# Reading a nanobody interface on a DUF2141 domain, one change at a time

On one loop of this target, an exposed acid sits directly beside a lysine, so a binder meets both charges within two residues. The target is a DUF2141 domain-containing protein from Spirosomataceae, and the binder is a nanobody. The structures and the binding changes reported here all come from computational models; none of them has been measured.

Target sequence: MSIFLAALLALPRPAPNPPNKATLTVEIRNIRDNEGRIQLGLFKPSAGFPDKAKPFDTRMIAATKGSVQLVFAVEPGEYALAAYHDINSNGKLDTRLLGIPKEPYGFSNNVRPRMSAPSFADCKVVIGHDNKVIHIQLK

Starting nanobody: QVQLVESGGGLVQAGGSLRLSCAASGSDFSFLSTGWYRQAPGKQRELVAAIILGFIRKYADSVKGRFTLSRDNAKNTVYLQMNSLKPEDTAVYYCNVRNILDYWGQGTQVTVSS

Here is the predicted structure of the unmutated complex.
């Protein structure tokens, strides 16, 4: 008599997002080694993006060669993201780089800087009521 | 075109403090990084402190806990507060900003006497 099937004990369900929030999942790709940390900033609209704006939220995770995923719960709106692989997270810096960081970075929409860092508009991701997955390629 | 002007260097006794300033001028700045480098005689230039992508702060191990990087966006100025100075901190300090190109200041001398 095998009545103790797991079906009688309902499996826990994931908690839903708070009302009026969607899940934004960010996959950071092209991580070249396991050293350091991935740092990710989430920004609301700002003319100062990226370098003169304060991020609305941030995430940090140990680097894993290949990719990592980071998650935000956000209200519908316009956002931009900037990611950085801080290979020397322990504060050591490669002094041979003469002010040119060799450490990889990326932006939402995979915008590449040309004459200036990209604007918010270049990096804009629109979040509605549905969950969204985006990918940021580090270089 | 971006021009960077450093100030605040000088001679100070060990244990003292200095505040370096870097004022940026030119049209529309939007940089991947802003920071301070230093070069002692006969040595390679090394990174001291940087702000990356506006929110990530890095410090060389030798200055961590003693130096603090800050920014005043209204003045387009970045500051390096240097406390508990040591003779080993003696160098020319250079402001740097970067997008695709590096822009450098002319440097300001810091001399820490024992």
């Amino acid at each position: 008599m095998s009545i103790f099937l797991a079906a009688l004990l309902a499996l826990p369900r994931p908690a839903p997002n708070p009302p009026n929030k969607a899940t934004l999942t960010v996959e950071i790709r092209n991580i070249r080694d396991n050293e350091g940390r991935i740092q990710l900033g989430l920004f609301k609209p700002s003319a100062g993006f990226p370098d003169k704006a304060k991020p609305f939220d941030t995430r940090m995770i140990a680097a894993t060669k290949g990719s990592v995923q980071l998650v935000f719960a956000v209200e519908p709106g316009e956002y931009a993201l900037a990611a950085y692989h801080d290979i020397n997270s322990n504060g050591k810096l490669d002094t041979r780089l003469l002010g040119i960081p060799k450490e990889p970075y990326g932006f939402s929409n995979n915008v590449r800087p040309r004459m200036s860092a990209p604007s918010f508009a270049d990096c804009k991701v629109v979040i509605g009521h549905d969950n969204k997955v985006i990918h940021i390629q580090l270089k | 075109q971006v021009q960077l002007v450093e100030s605040g260097g000088g001679l100070v006794q060990a244990g003292g403090s200095l505040r370096l300033s870097c004022a940026a001028s030119g049209s529309d700045f939007s940089f991947l990084s802003t920071g301070w480098y230093r070069q002692a005689p006969g040595k390679q230039r090394e990174l001291v402190a940087a702000i990356i992508l506006g929110f990530i702060r890095k410090y060389a191990d030798s200055v961590k806990g003693r130096f603090t990087l800050s920014r005043d966006n209204a003045k387009n100025t970045v500051y390096l507060q240097m406390n508990s100075l040591k003779p080993e901190d003696t160098a020319v300090y250079y402001c740097n900003v970067r997008n695709i190109l590096d822009y450098w200041g002319q440097g300001t001398q810091v001399t820490v006497s024992s």

Numbering runs sequentially along each chain as shown, so it does not follow antibody schemes.

The acid is target D51, and its neighbor is K52. In the starting model, S30 and R71 of the binder hydrogen-bond to D51 through their side chains, and F31 does so through its backbone. Nearby, binder L32 and L53 cover a greasy patch that includes target F107, while F55 sits among target L40, G41, F43, P55 and T58. Binder K58 pairs with the acids D86 and E103. Each step below alters the best design so far, called the baseline.

## R98P

R98 lies in CDR3, where its side chain hydrogen-bonds to the backbone of target I100 and rests against that residue. What happens if it becomes proline?

R98P is predicted to be severely damaging, so the baseline is unchanged. The model cannot place P98 with confidence, which leaves no new contacts to read. A likely reason is that proline has no long, charged side chain to replace the arginine's polar link.

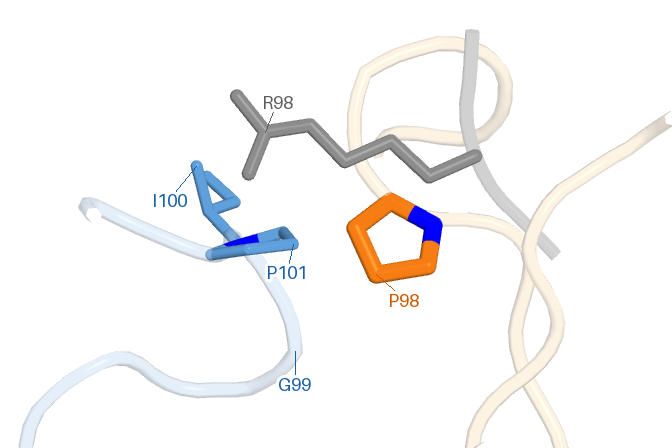
Close-up of R98P laid onto the earlier pose, with the old side chain in gray, the new one in orange and target residues G99, I100 and P101 in blue. Throughout, dashed lines are the polar contacts of just the one model drawn; the discussion ignores those that don't recur across predictions.

## S30N

S30 sits in CDR1, close to the acidic loop. Does a larger, amide-bearing side chain suit this spot?

With S30N, predicted affinity is higher, and the change joins the baseline. The serine side chain bonds to D51, and its backbone bonds to S116 and A117. N30 keeps both backbone links but gives up D51; its side chain instead bonds to the backbone of A47 and F49 and touches G48. The longer amide probably reaches more of the loop. One contact looks less welcome: R98 now lies near target K102, which has the same charge.

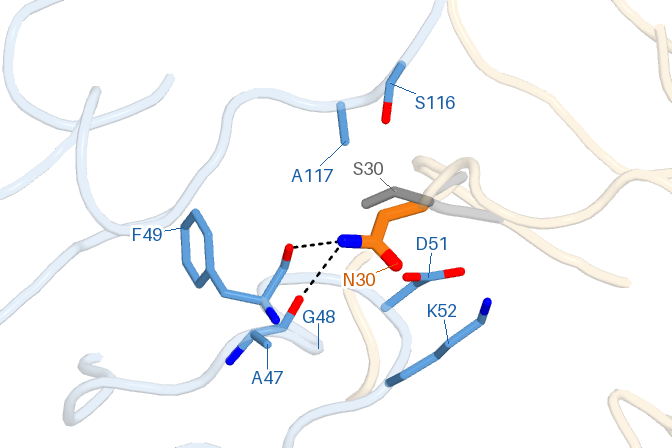
Close-up of S30N with target residues A47, G48, F49, D51, K52, S116 and A117.

## I100V

Binder I100, in CDR3, leans on target P113 and R114. Can it lose a little bulk and become valine?

I100V ranks about level with the baseline, so it is not carried forward. V100 still covers P113 and R114 and adds M115, but loses a backbone hydrogen bond to K102. Elsewhere, N76 gains a bond to K52, while F29 loses its backbone bond to K52 and N30 loses its bond to A47. The near-tie plausibly reflects how alike the two side chains are, both being hydrophobic.

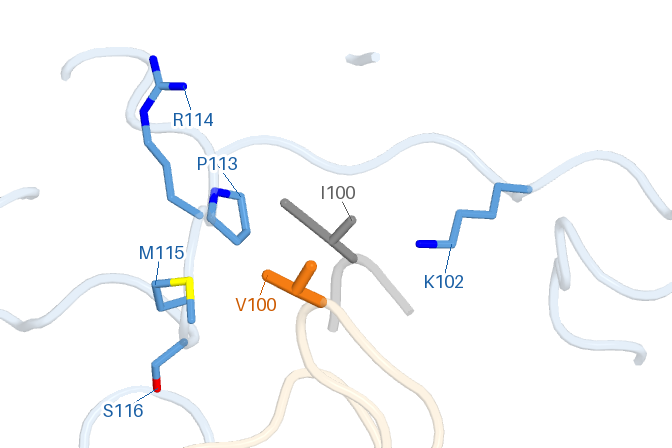
Close-up of I100V with target residues K102, P113, R114, M115 and S116.

## T34K

T34 is a CDR1 residue with no lasting contact to the target. Would a positive charge give it something to do?

T34K is favored by the calculation and becomes part of the baseline. K34 forms a salt bridge with D51, and this attraction between opposite charges is the likeliest source of the gain. The surroundings change too: N30 now touches A117 but loses its side-chain bond to A47 and its backbone bond to S116. F29 gives up its backbone bond to K52, which N76 now contacts instead.

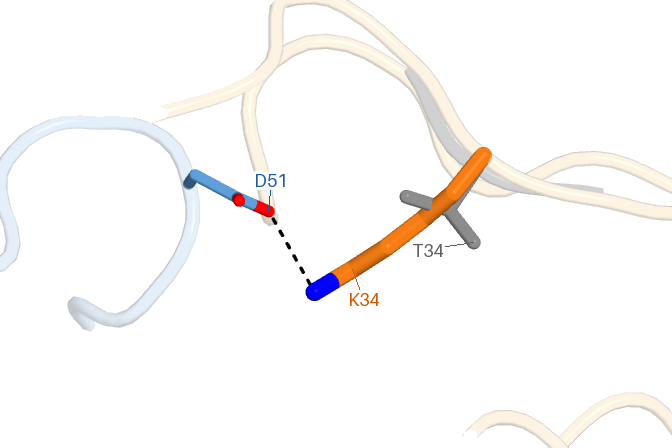
Close-up of T34K with target residue D51.

## L32P/L53V/N99E

This step reshapes three loops at once: L32 in CDR1 becomes proline, L53 in CDR2 becomes valine, and N99 in CDR3 becomes glutamate. Can the interface absorb all three?

The trio falls far below the baseline in silico and is dropped. The binder shifts on the target. P32 keeps Y105 and P113 but loses F107 and A117, while V53 exchanges A82 for Y105 and keeps F107. N99 had bonded to the backbone of M115; E99 makes only slight contact with Y105 and P113. Less hydrophobic cover from position 32 may contribute, but the three effects cannot be separated.

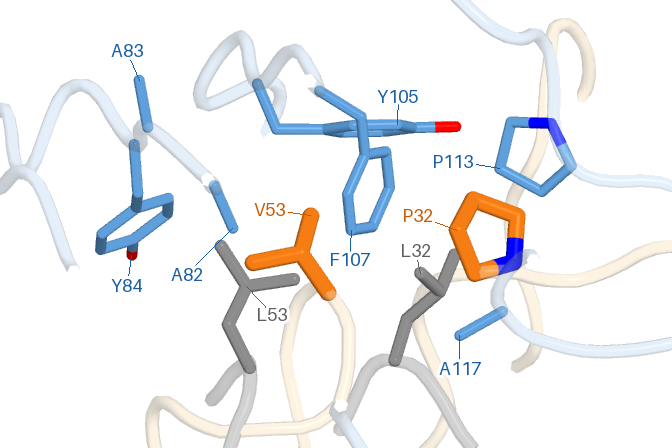
Close-up of L53V and L32P with target residues A82, A83, Y84, Y105, F107, P113 and A117.

## N30L/G54S/N99T

Here N30 becomes leucine, G54 in CDR2 becomes serine, and N99 becomes threonine. Do more grease at position 30 and small polar groups elsewhere help?

Predicted affinity is lower, and the baseline stays as it was. L30 spreads over P50, D51, F107, P113, A117 and P118, yet L32 loses F107, P113 and A117 as the pose shifts. S54 gains side-chain bonds to the backbone of P50 and A53, whereas T99 has no lasting contact. It may be that L30 largely takes over ground L32 already covered, though no single change can be blamed.

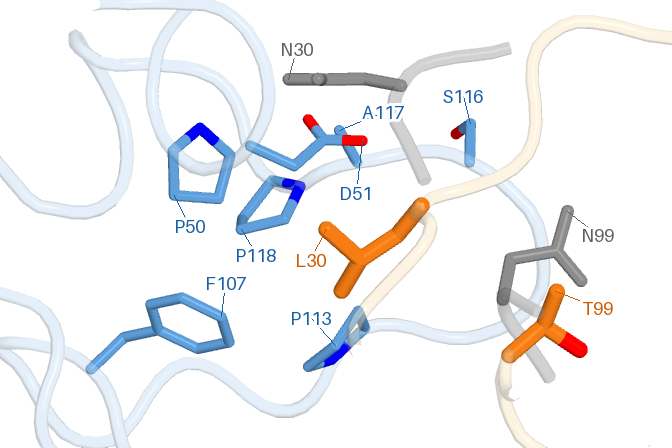
Close-up of N30L and N99T with target residues P50, D51, F107, P113, S116, A117 and P118.

## G54E

G54 barely meets the target, brushing P50, D51 and A53. Is there room for a glutamate?

G54E is disfavored by the calculation, and glycine remains. E54 reaches D51, K52, A53 and K54, so the change does add local contact. Meanwhile N30 loses A117, R98 loses I100 and N99 loses M115. The added bulk is a plausible cause, pushing other parts of the interface out of place.

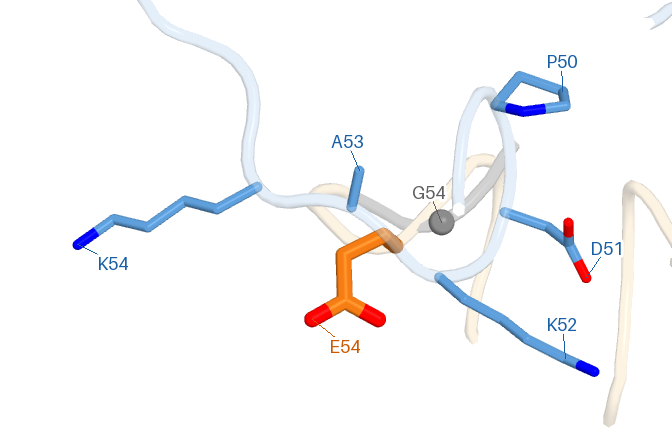
Close-up of G54E with target residues P50, D51, K52, A53 and K54.

## F29L/I56V/I100V

Three hydrophobic residues become other hydrophobic residues: F29 in CDR1 turns into leucine, while I56 in CDR2 and I100 in CDR3 turn into valine. Is such gentle trimming worthwhile?

The combination outperforms the baseline in silico, and all three changes are carried forward. L29 loses contact with S116 but gains a backbone bond to K52. V56 keeps Q39 and Y84, and V100 keeps P113 and R114 while adding M115. Around them, D28 reaches M115 and N30 bonds to the backbone of A117, but R71 loses its salt bridge with D51. The contacts do not show which change matters, or whether the three work only together.

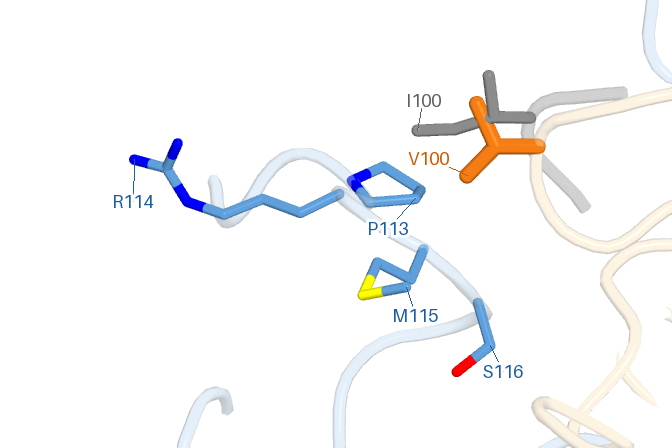
Close-up of I100V with target residues P113, R114, M115 and S116.

## R98G

R98 now rests against target P101. What if its side chain is removed altogether?

R98G ranks far lower than the baseline and is rejected. The model puts the binder in a different pose, with G98 only grazing D51 and K52. Loss of the large, charged side chain is the probable cause, although the new placement prevents a contact-by-contact comparison.

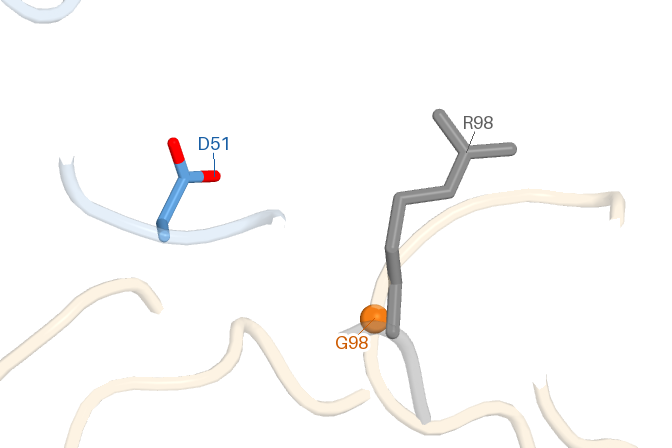
Close-up of R98G, the old binder laid onto the new pose, with target residue D51.

## R98A

Alanine at position 98 restores a small side chain. Is that enough?

R98A is predicted to be highly damaging, and the arginine stays. A98 makes only faint contact with I100 and P101, and the pose shifts. F31 gains F107, P113 and S116, but L29 loses its backbone bond to K52, and N30 loses its side-chain bonds to F49 and D51. As with glycine, the missing length and charge offer a reasonable explanation.

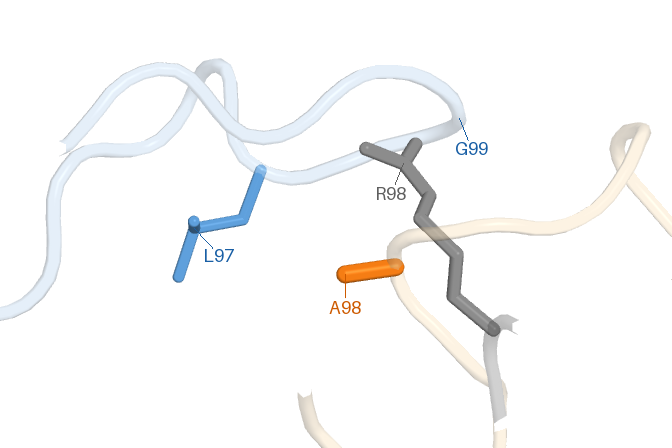
Close-up of R98A, the old binder laid onto the new pose, with target residues L97 and G99.

## N30S

This change puts the original serine back at position 30, now in altered surroundings. Does the asparagine still matter?

N30S greatly underperforms in silico, so N30 is kept. The asparagine side chain bonds to the backbone of F49, D51 and A117, and its own backbone also bonds to A117. S30 retains none of these, making just a backbone bond to Y84 in a shifted pose. D28, L29 and F31 lose contacts as well. Serine's shorter side chain probably cannot span the same set of partners.

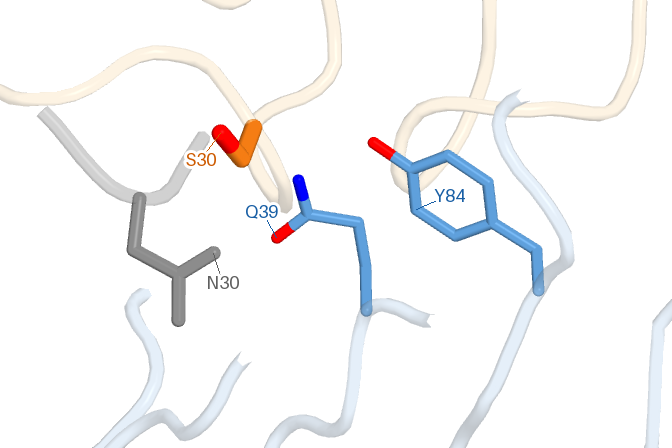
Close-up of N30S, the old binder laid onto the new pose, with target residues Q39 and Y84.

## K34M

K34 holds a salt bridge with D51. Can an uncharged methionine stand in?

K34M is predicted to be tolerated, with no clear change in rank, and the baseline keeps its lysine. M34 hardly meets D51, but R71 moves in to form a salt bridge with the same acid. That substitute charge pairing may offset the loss. R98 does lose its contact with P101.

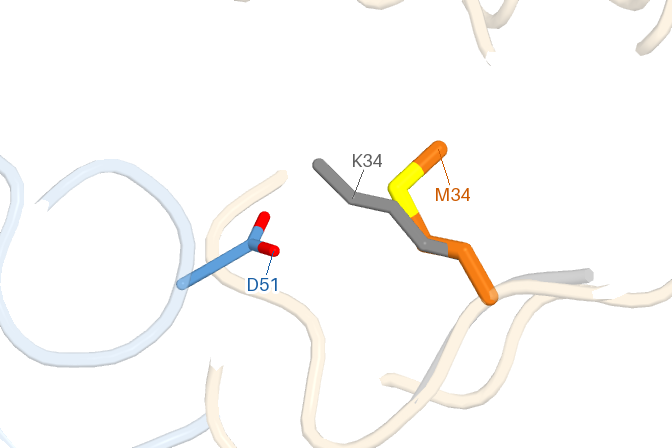
Close-up of K34M with target residue D51.

## G54F

Position 54 can also be tried with a large aromatic side chain. Does phenylalanine find a place on the loop?

G54F is strongly disfavored by the calculation and is not kept. F54 touches D51, K52, A53, K54 and P55, and D61 gains N90. In return, N30 loses A117, R98 loses P101 and N99 loses M115. Bulk is again the simplest explanation, since here too extra local contact comes with losses elsewhere.

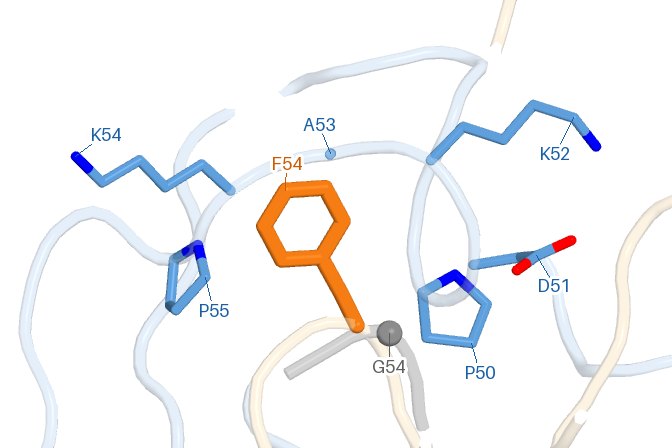
Close-up of G54F with target residues P50, D51, K52, A53, K54 and P55.

## L32Y

L32 touches P101, Y105, F107, P113 and A117. Would tyrosine, larger and aromatic, cover this patch better?

Predicted affinity is much lower with L32Y, and leucine remains. Y32 keeps Y105, F107 and A117 but loses both prolines, P101 and P113. N99 also loses M115, although R98 gains a side-chain bond to the backbone of P101. Tyrosine's extra size probably fits this patch less well.

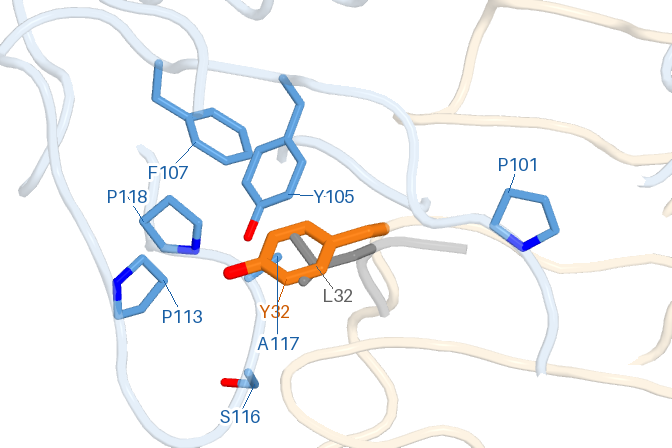
Close-up of L32Y with target residues P101, Y105, F107, P113, S116, A117 and P118.

## D28T/F31R/L53V

Two CDR1 residues and one in CDR2 change together: D28 becomes threonine, F31 arginine and L53 valine. D28 touches M115, F31 meets D51, and L53 covers A82 and F107. Can all three be replaced?

The set ranks far below the baseline and is discarded. None of the new residues is placed with confidence, so the model offers no reliable contacts to explain the drop, and the blame cannot be divided.

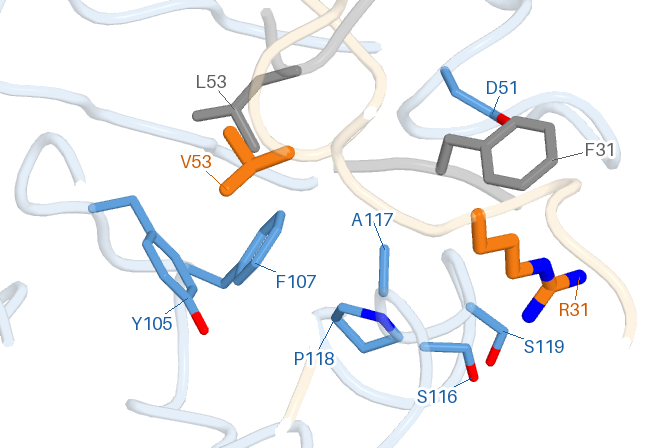
Close-up of L53V and F31R with target residues D51, Y105, F107, S116, A117, P118 and S119.

## N30R/I52V/R98S

N30 becomes arginine, I52 in CDR2 becomes valine, and R98 becomes serine. Can a positive charge at position 30 make up for losing the one at 98?

The combination is predicted to be severely damaging, and the baseline stands. The pose is different: R30 bonds to Q39 through its side chain and to Y84 through its backbone, V52 touches D51, and S98 touches K52. I52's contacts with Y84 and I100 are gone. Losing R98 may weigh heavily, but this step does not isolate it.

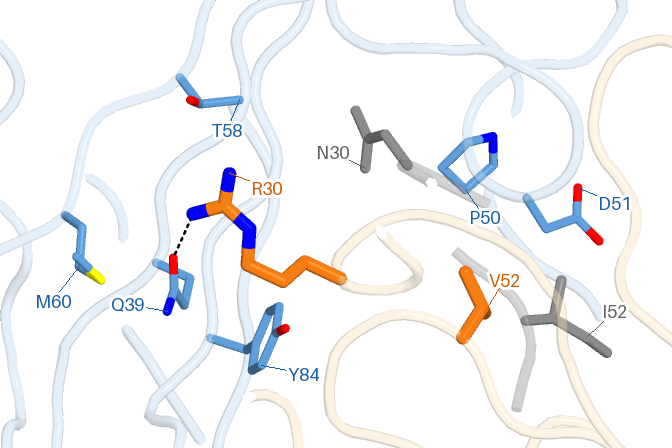
Close-up of N30R and I52V, the old binder laid onto the new pose, with target residues Q39, P50, D51, T58, M60 and Y84.

## The best design

The best design overall is the one reached with F29L/I56V/I100V, which also carries S30N and T34K. It ranks far above the starting nanobody, and its modelled interface is confident.

Final nanobody: QVQLVESGGGLVQAGGSLRLSCAASGSDLNFLSKGWYRQAPGKQRELVAAIILGFVRKYADSVKGRFTLSRDNAKNTVYLQMNSLKPEDTAVYYCNVRNVLDYWGQGTQVTVSS

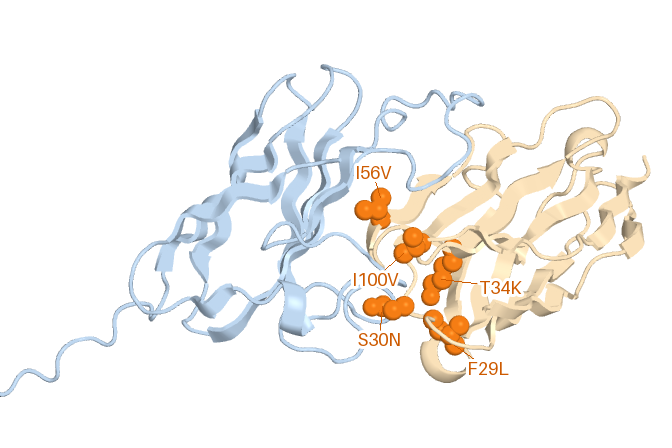
The whole final complex, with the target in pale blue, the binder in pale orange and the side chains that differ from the start as orange spheres.

## What this target wants from a binder

The predictions favor arginine at binder position 98, beside target I100 and P101. Proline, glycine and alanine each cost a great deal there, so small or rigid replacements are best avoided.

At position 30 they favor asparagine, whose side chain can bond to the backbone of the target loop around F49 and D51. Serine is worse in both backgrounds tried; leucine and arginine appear only in losing combinations.

Position 32 calls for a hydrophobic side chain that fits among P101, Y105, F107, P113 and A117. Leucine does this, and tyrosine is a poor substitute. Position 54 is best left as glycine, because glutamate and phenylalanine both add contacts yet lower the ranking.

D51 favors a positive partner, but the source is flexible: K34 helps when it replaces threonine, while methionine is tolerated there, perhaps because R71 can step in. At position 100, isoleucine and valine both serve. The benefit of L29 and V56 is known only from their joint step with V100.

Some advice must stay tentative. L53, N99, D28, F31 and I52 were changed only in groups, so their separate worth is unresolved. F55, in its largely hydrophobic surroundings, and K58, paired with D86 and E103, were never varied; their contacts make them sensible to keep, but their importance is untested.